Client: The target is RNA pyrophosphohydrolase from Alphaproteobacteria.

Target sequence: MTEKLYRPNVGIMVINKNGKVFAAHRADTREKAWQMPQGGIDGNEEPLDAAKRELFEETGIKSVTLVAESKEWFFYDFPSDVKFISEKKKTFSGQKQKWFLFLFEGKESEIDLDRPHREFNDWHWEDAENMPKLIVEFKKAVYEKVVEEFLPFIDAYRS

Starting minibinder: MLEIPYEELSEEQKETYDKLKEAVKEGGDPDAARIMMKLFEAYVKSGAPLTREFMRKLLRLAARR

Structure prediction before any mutation:
């Protein structure tokens, strides 16, 4: 029996000052594919540093203040017909993600999806409770846990 | 208005709350005060450490500007 290997990863929830979540549409599909930013943890970098790096690389966003981080790592498996092979030829069964909640403090003009390695082609501010309904099925449980854990902080900005 | 009664806060939490309330009162922004109170309670429930740097961060996070 082969032991499952999980790629170290970060997930990033960005909220605005009305408690809405930054949702971005994947550039690699025409289907509805709205998600929150995410990315791999490089080498020995700390998860928070990876989150800031990935957020900037994917969206141009850097004017943020950290609100919270998830207490645990969240795991999801890829579908059986999806495999990721790293540069070191490791095959991952899924990802283990540490999640970070940031407050966006910039102007919306800071958001720039025209990146050297374009990840997203559109974005909008979304209700946090809708994110699990919008994400692909195999990530839904993680999104539910993330929204549940961060909701008390999100609610502070809802009026 | 905290959902957690003030008397149920630890002494450290009460001290932090009192300092935050005074700082927000000085700013005169009722929306910032409301946000500050809600964020403080969320952090108490989450078990976050209550440092001086945390107080400054909370005030920044509560600011509407």
């Amino acid at each position: 029996m082969t032991e499952k290997l999980y790629r170290p990863n970060v997930g990033i929830m960005v909220i605005n000052k009305n408690g809405k979540v930054f949702a971005a549409h994947r550039a690699d599909t025409r289907e509805k594919a709205w998600q929150m930013p995410q990315g791999g943890i490089d080498g020995n970098e700390e998860p928070l540093d990876a989150a800031k790096r990935e957020l900037f690389e994917e969206t141009g966003i850097k004017s943020v203040t950290l609100v919270a981080e998830s207490k645990e790592w969240f795991f999801y498996d890829f579908p059986s017909d999806v495999k990721f092979i790293s540069e070191k030829k490791k095959t991952f069964s899924g990802q283990k993600q540490k999640w970070f909640l940031f407050l966006f403090e910039g102007k919306e003009s800071e958001i720039d999806l025209d990146r050297p390695h374009r990840e997203f082609n559109d974005w909008h501010w979304e209700d946090a409770e809708n994110m699990p309904k919008l994400i692909v099925e195999f990530k839904k449980a993680v999104y539910e846990k993330v929204v549940e854990e961060f909701l008390p902080f999100i609610d502070a900005y809802r009026s | 208005m905290l959902e957690i009664p003030y008397e149920e806060l630890s002494e450290e939490q009460k001290e932090t709350y009192d300092k935050l309330k005074e700082a927000v009162k000085e700013g005169g922004d009722p929306d910032a005060a409301r946000i500050m109170m809600k964020l403080f309670e969320a952090y108490v429930k989450s078990g976050a450490p209550l440092t001086r740097e945390f107080m400054r961060k909370l005030l920044r996070l509560a600011a509407r500007r």

Consultant: Every structure and outcome here reflects a computed prediction of the interface rather than a laboratory measurement.

Client: The first candidate gives the binder tyrosine in place of Arg34 and glutamine in place of Lys57. What happens?

Consultant: It is expected to be a much weaker binder, so the starting design remains the template, the design we build on. Arg34, in helix 2, only grazes the target's C-terminal end, while Lys57, in helix 3, rests against target Thr65 and hydrogen-bonds to the Leu66 backbone. The candidate has no reliable placement, leaving the cause unclear.

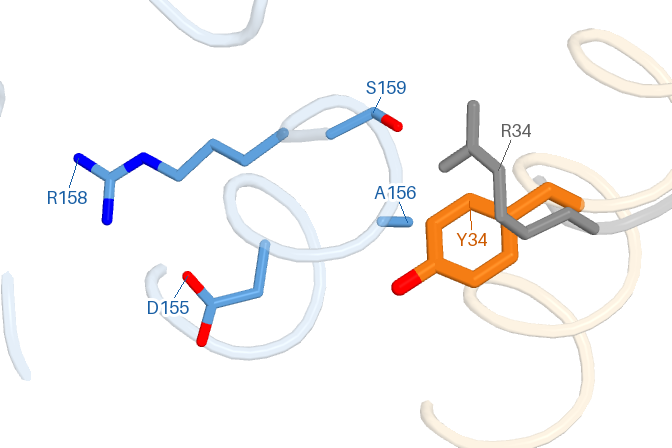
Tyrosine (orange) in place of Arg34 (gray), overlaid on the template's pose, with target Asp155, Ala156, Arg158 and Ser159 in blue. Throughout, dashed lines are the polar contacts of just the one model drawn; only those that persist from model to model count as bonds in the text.

Client: What about methionine in place of Phe54 and leucine in place of Lys57?

Consultant: This pair in helix 3 is predicted to stabilize the complex and enters the template. Met54 reaches target Val67 and Ala68, where Phe54 had no consistent contact. Leu57 stays against target Thr65 but gives up the backbone hydrogen bond. Binder Glu53 gains a salt bridge to target Lys52 and contact with Leu66, although binder Tyr43 and Leu61 lose some packing. Nonpolar side chains may seat this helix better along the target's strand, but neither swap can take sole credit.

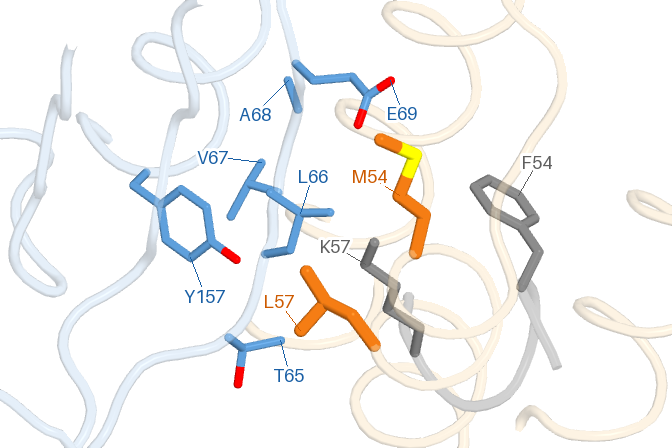
Leucine in place of Lys57 and methionine in place of Phe54, with target Thr65 through Glu69 and Tyr157.

Client: And lysine in place of Leu39, with phenylalanine in place of Tyr43?

Consultant: These helix 2 swaps are predicted to destabilize the complex severely, and no dependable arrangement emerges. In the template, Leu39 nestles against target Phe153, Ala156 and Tyr157, and Tyr43 hydrogen-bonds to the target's Val67 backbone. Burying a charge in that nonpolar patch is probably costly, and phenylalanine lacks tyrosine's hydroxyl.

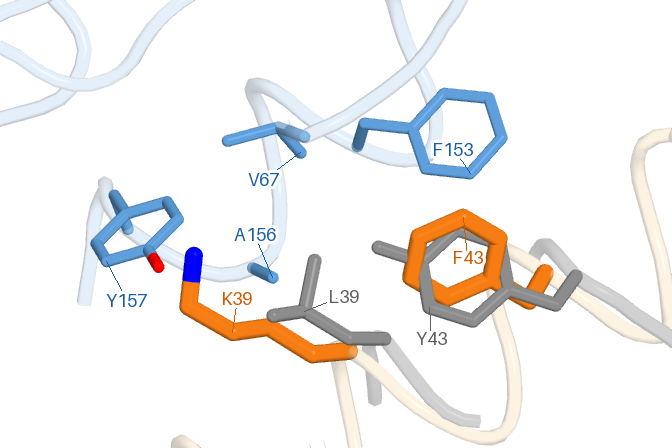
Lysine in place of Leu39 and phenylalanine in place of Tyr43, overlaid near target Val67, Phe153, Ala156 and Tyr157.

Client: How does glutamate in place of Arg34 fare with arginine in place of Leu57?

Consultant: A much weaker binder is expected. Glu34 merely brushes target Ser159, while Arg57 lies against target Leu66 instead of Thr65. Binder Glu53 loses its salt bridge and Met54 its packing, which plausibly explains the decline.

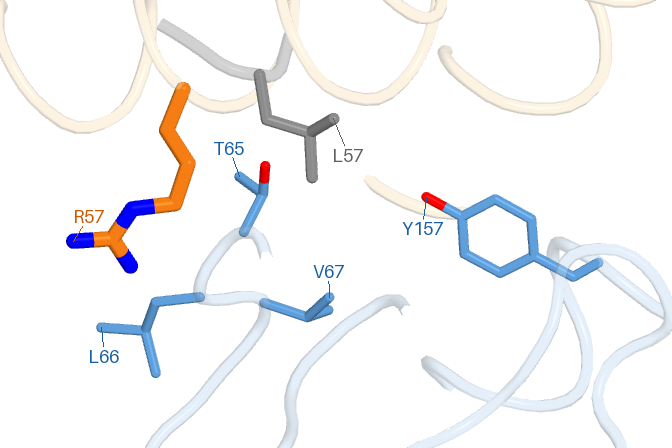
Arginine in place of Leu57, with target Thr65, Leu66, Val67 and Tyr157.

Client: Suppose we put asparagine in place of Ala42 and glutamate in place of Met54?

Consultant: That is predicted to destabilize the complex greatly, with no trustworthy binding position. Ala42, in helix 2, fits against target Pro152 and Phe153, and Met54 covers target Val67 and Ala68. Both swaps bring polar groups to nonpolar surfaces, which likely offer little compensation for shedding water.

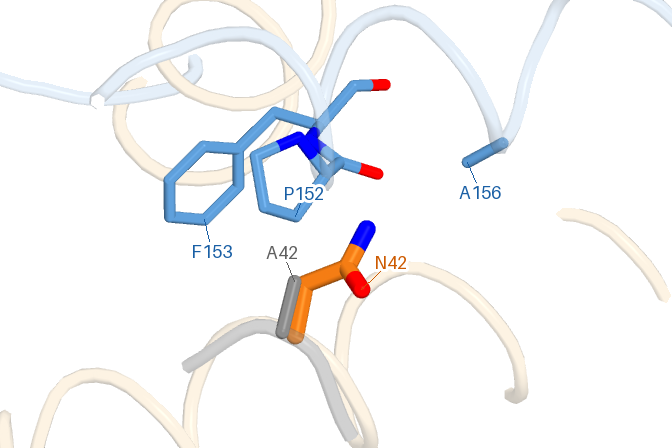
Asparagine in place of Ala42, overlaid near target Pro152, Phe153 and Ala156.

Client: What of phenylalanine in place of Ile35 and lysine in place of Leu57?

Consultant: This candidate is expected to be a far weaker binder. Phe35, in helix 2, keeps isoleucine's contacts with target Ala156 and Tyr157, and Lys57 trades target Thr65 for hydrogen bonds to the Leu66 and Val67 backbone. However, binder Leu39 loses both aromatic partners and Glu53 its salt bridge. Those losses apparently outweigh the new bonds.

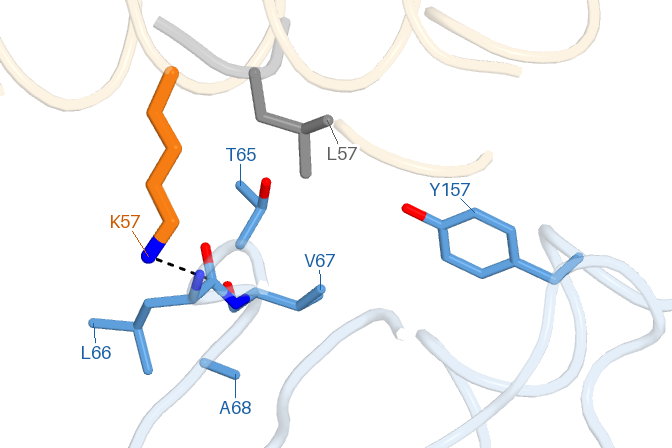
Lysine in place of Leu57, with target Thr65 through Ala68 and Tyr157.

Client: And valine in place of Leu39, plus phenylalanine in place of Thr51?

Consultant: They are predicted to destabilize the complex sharply, leaving the binder's position uncertain. Valine may fill Leu39's nonpolar site poorly. Thr51 sits in a loop and only skims target Leu66, though a bulky ring there could also contribute.

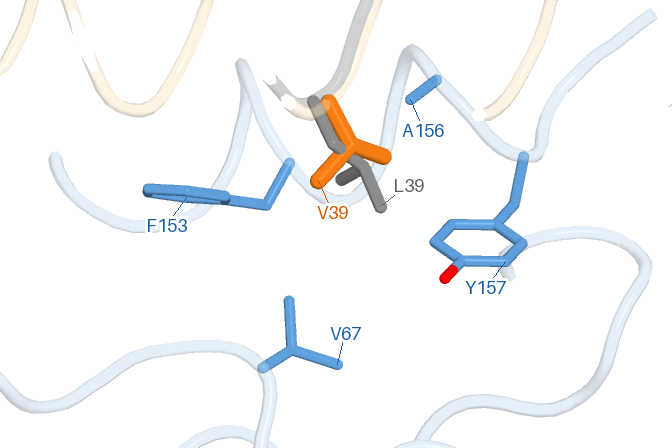
Valine in place of Leu39, with target Val67, Phe153, Ala156 and Tyr157.

Client: What follows from threonine in place of Gly27 and arginine in place of Leu57?

Consultant: The candidate is expected to be a weaker binder. Loop position 27 has no lasting target contact either way. Arg57 again shifts from target Thr65 to Leu66, and binder Glu53 loses its salt bridge and packing, although binder Leu61 gains contacts. A positive side chain at 57 may compete with Glu53 for this stretch of the target.

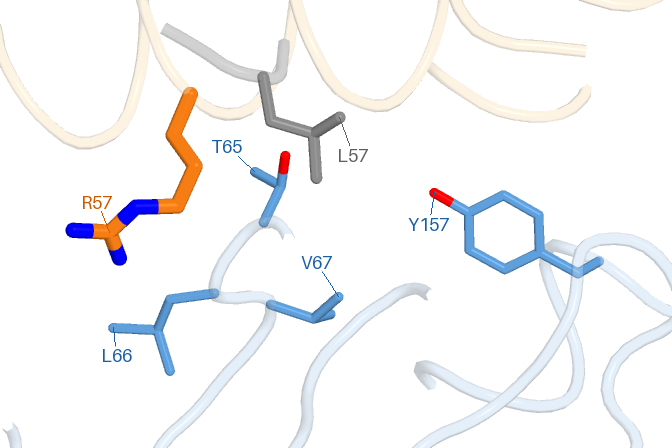
Arginine in place of Leu57, beside target Thr65, Leu66, Val67 and Tyr157.

Client: How about leucine in place of Ile35 and valine in place of Thr51?

Consultant: Although conservative, these swaps are predicted to destabilize the complex heavily. Ile35 lies against target Ala156 and Tyr157, so its shape may matter, whereas Thr51 hardly meets the target. Without a reliable structure, the contacts cannot explain so large a drop.

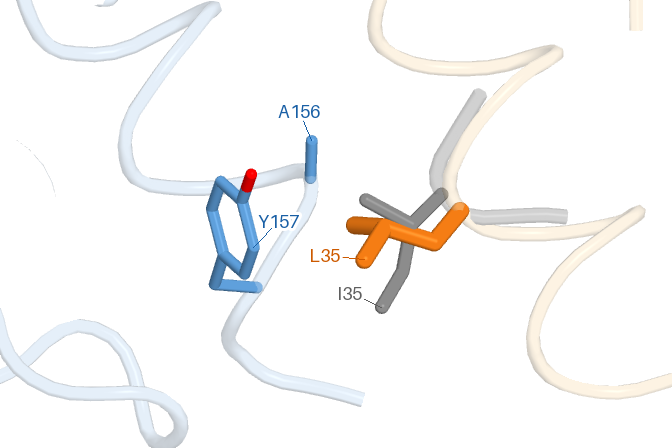
Leucine in place of Ile35, overlaid near target Ala156 and Tyr157.

Client: And tyrosine in place of Arg60, with lysine in place of Leu61?

Consultant: A far weaker binder is expected. Arg60, in helix 3, hydrogen-bonds to target Thr65 and pairs with Glu105, and tyrosine does neither. Lys61 takes over the Glu105 salt bridge, but binder Glu53 loses its hold on target Lys52 and Leu66. Moving the charge along by one residue seems a poor substitute.

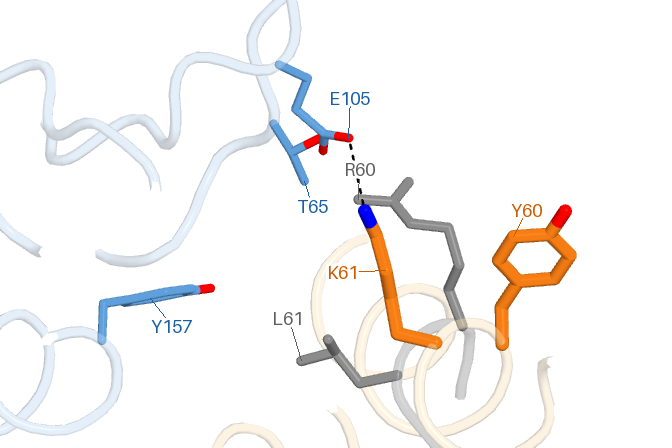
Tyrosine in place of Arg60 and lysine in place of Leu61, with target Thr65, Glu105 and Tyr157.

Client: What about serine in place of Thr51 and leucine in place of Met54?

Consultant: Together they are predicted to stabilize the complex, making this the template. Ser51 still only skims target Leu66, and Leu54 keeps target Val67 but not Ala68. Binder Glu53 adds a hydrogen bond to the target's Leu66 backbone, and binder Ser46 meets target Phe153. Meanwhile, binder Tyr43 loses its hydrogen bond and packing, and Ile35 leaves target Ala156. The benefit may come from this resettling of the interface.

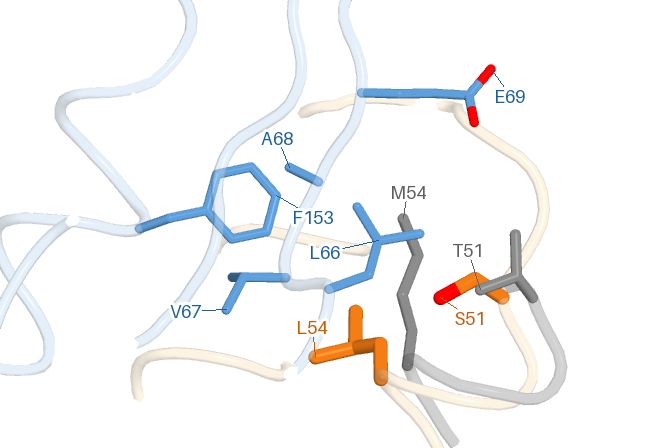
Leucine in place of Met54 and serine in place of Thr51, with target Leu66 through Glu69 and Phe153.

Client: Suppose we try phenylalanine in place of Arg34 and valine in place of Leu61?

Consultant: That is expected to be a much weaker binder, with no credible placement. Arg34 and Leu61 only graze target Ala156 and Tyr157, respectively, so direct contacts don't explain it. Valine's lower preference for helices might play a part.

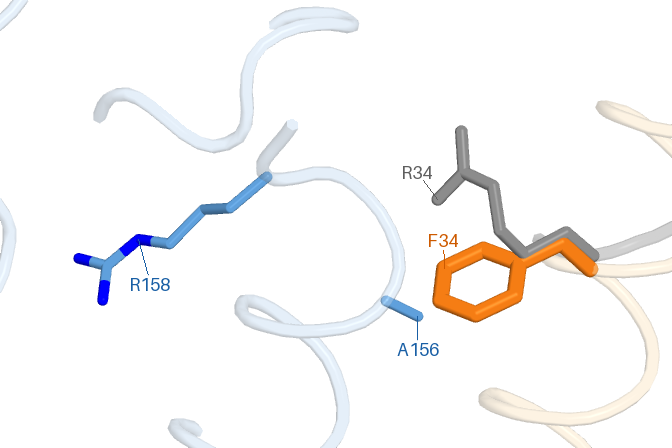
Phenylalanine in place of Arg34, with target Ala156 and Arg158.

Client: And isoleucine in place of Leu39, with methionine in place of Glu53?

Consultant: These are predicted to destabilize the complex greatly, and the binding geometry is unresolved. Isoleucine branches closer to the backbone and may fit target Phe153, Ala156 and Tyr157 less well. Methionine cannot form the salt bridge to target Lys52. Either could be responsible.

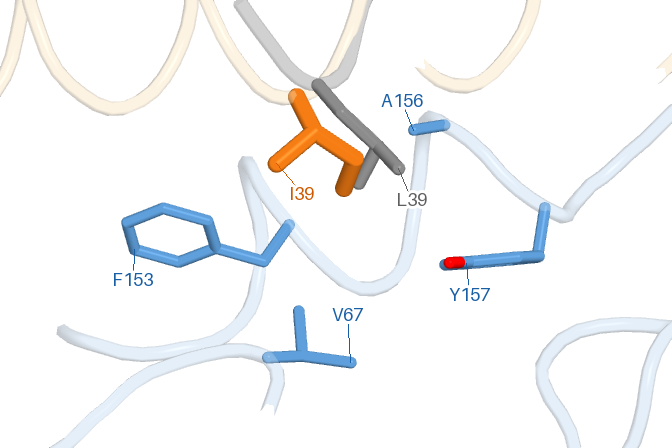
Isoleucine in place of Leu39, with target Val67, Phe153, Ala156 and Tyr157.

Client: How do tryptophan in place of Tyr43 and phenylalanine in place of Leu54 fare?

Consultant: This candidate is expected to be a stronger binder and becomes the template. Trp43, like the tyrosine, only brushes target Phe153. Phe54 keeps target Val67 and also reaches Phe153, suggesting that its larger ring bridges the target's strand and helix, though Trp43 may contribute. Phe54 lacked consistent contacts in the starting design, so its value seems to depend on its neighbors.

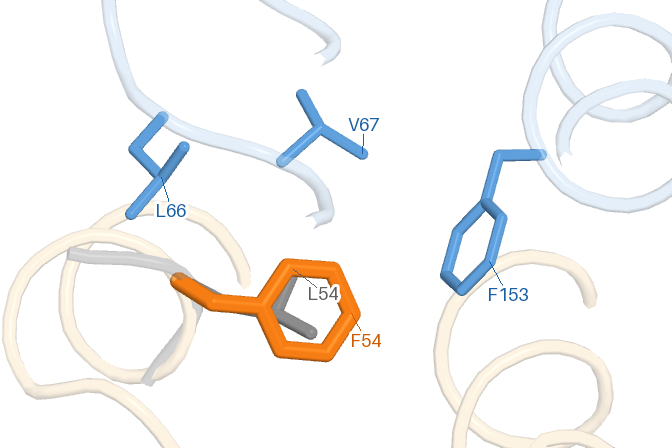
Phenylalanine in place of Leu54, with target Leu66, Val67 and Phe153.

Client: What of methionine in place of Glu53 and isoleucine in place of Leu61?

Consultant: They are predicted to destabilize the complex severely. Met53 still touches target Leu66 but loses both the backbone hydrogen bond and the Lys52 salt bridge. Ile61 remains marginal at target Tyr157, and binder Leu57 loses contact with target Leu103. The missing polar bonds are a likely cause, though the swaps aren't separated.

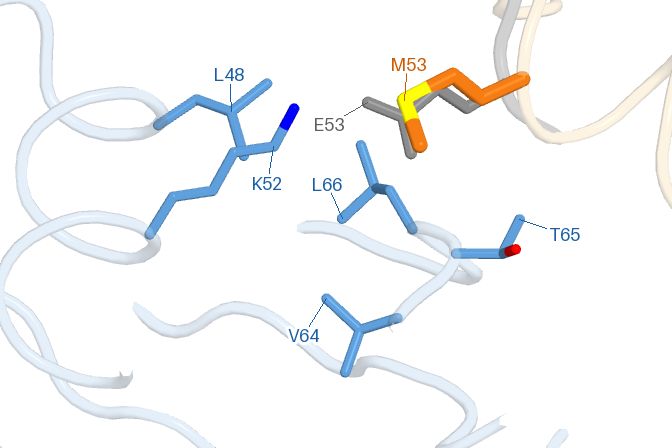
Methionine in place of Glu53, with target Leu48, Lys52 and Val64 through Leu66.

Client: And histidine in place of Leu39, with tyrosine in place of Arg60?

Consultant: A much weaker binder is expected, again without a dependable structure. Histidine brings polarity to Leu39's nonpolar site, and tyrosine lacks the charge that pairs Arg60 with target Glu105. Both could hurt.

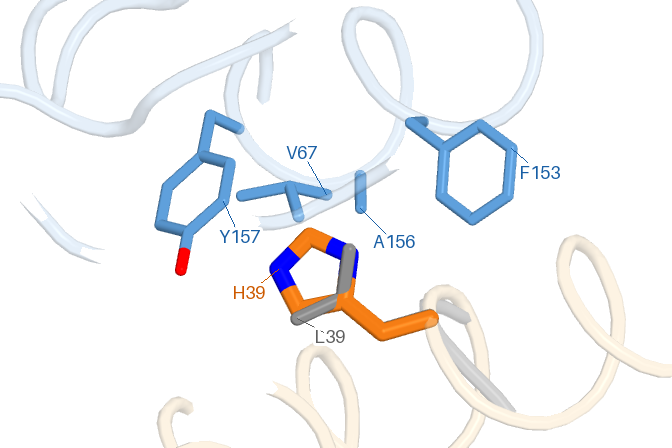
Histidine in place of Leu39, overlaid near target Val67, Phe153, Ala156 and Tyr157.

Client: Which design comes out best?

Consultant: The template carrying Trp43, Ser51 and Leu57, with Phe54 restored. It is expected to be a far stronger binder than the starting design, and its interface is predicted with confidence.

Its sequence: MLEIPYEELSEEQKETYDKLKEAVKEGGDPDAARIMMKLFEAWVKSGAPLSREFMRLLLRLAARR

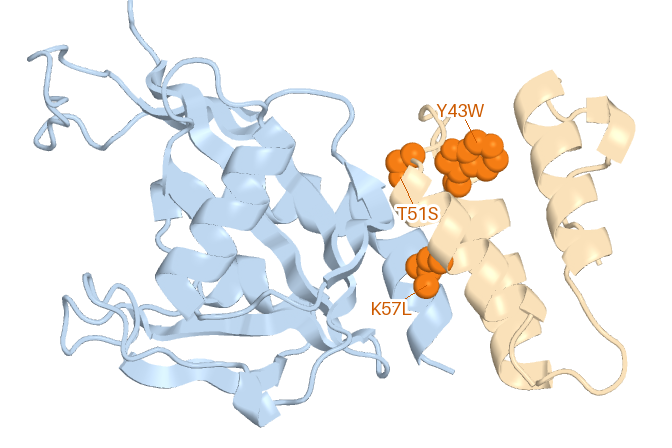
The whole final complex, with the target pale blue, the binder pale orange and side chains that differ from the start as orange spheres.

Client: So what does this target want from a binder?

Consultant: The predictions favor a nonpolar center flanked by salt bridges. On binder helix 2, Ile35, Leu39 and a small Ala42 cover the patch formed by target Pro152, Phe153, Ala156 and Tyr157, while binder Lys38 and Ser46 add hydrogen bonds. On helix 3, a large hydrophobic residue at 54 meets target Val67 and Phe153, and leucine at 57 meets target Thr65 and Leu103. Glutamate at 53 engages target Lys52 and the Leu66 backbone, and arginine at 60 pairs with target Glu105.

They disfavor polar groups in the center, positive charge at 57 and removal of either salt bridge. Even conservative replacements of binder Ile35, Leu39 or Leu61 appear only in candidates predicted to be much weaker. Because the swaps all come in pairs, each single-position preference remains an inference.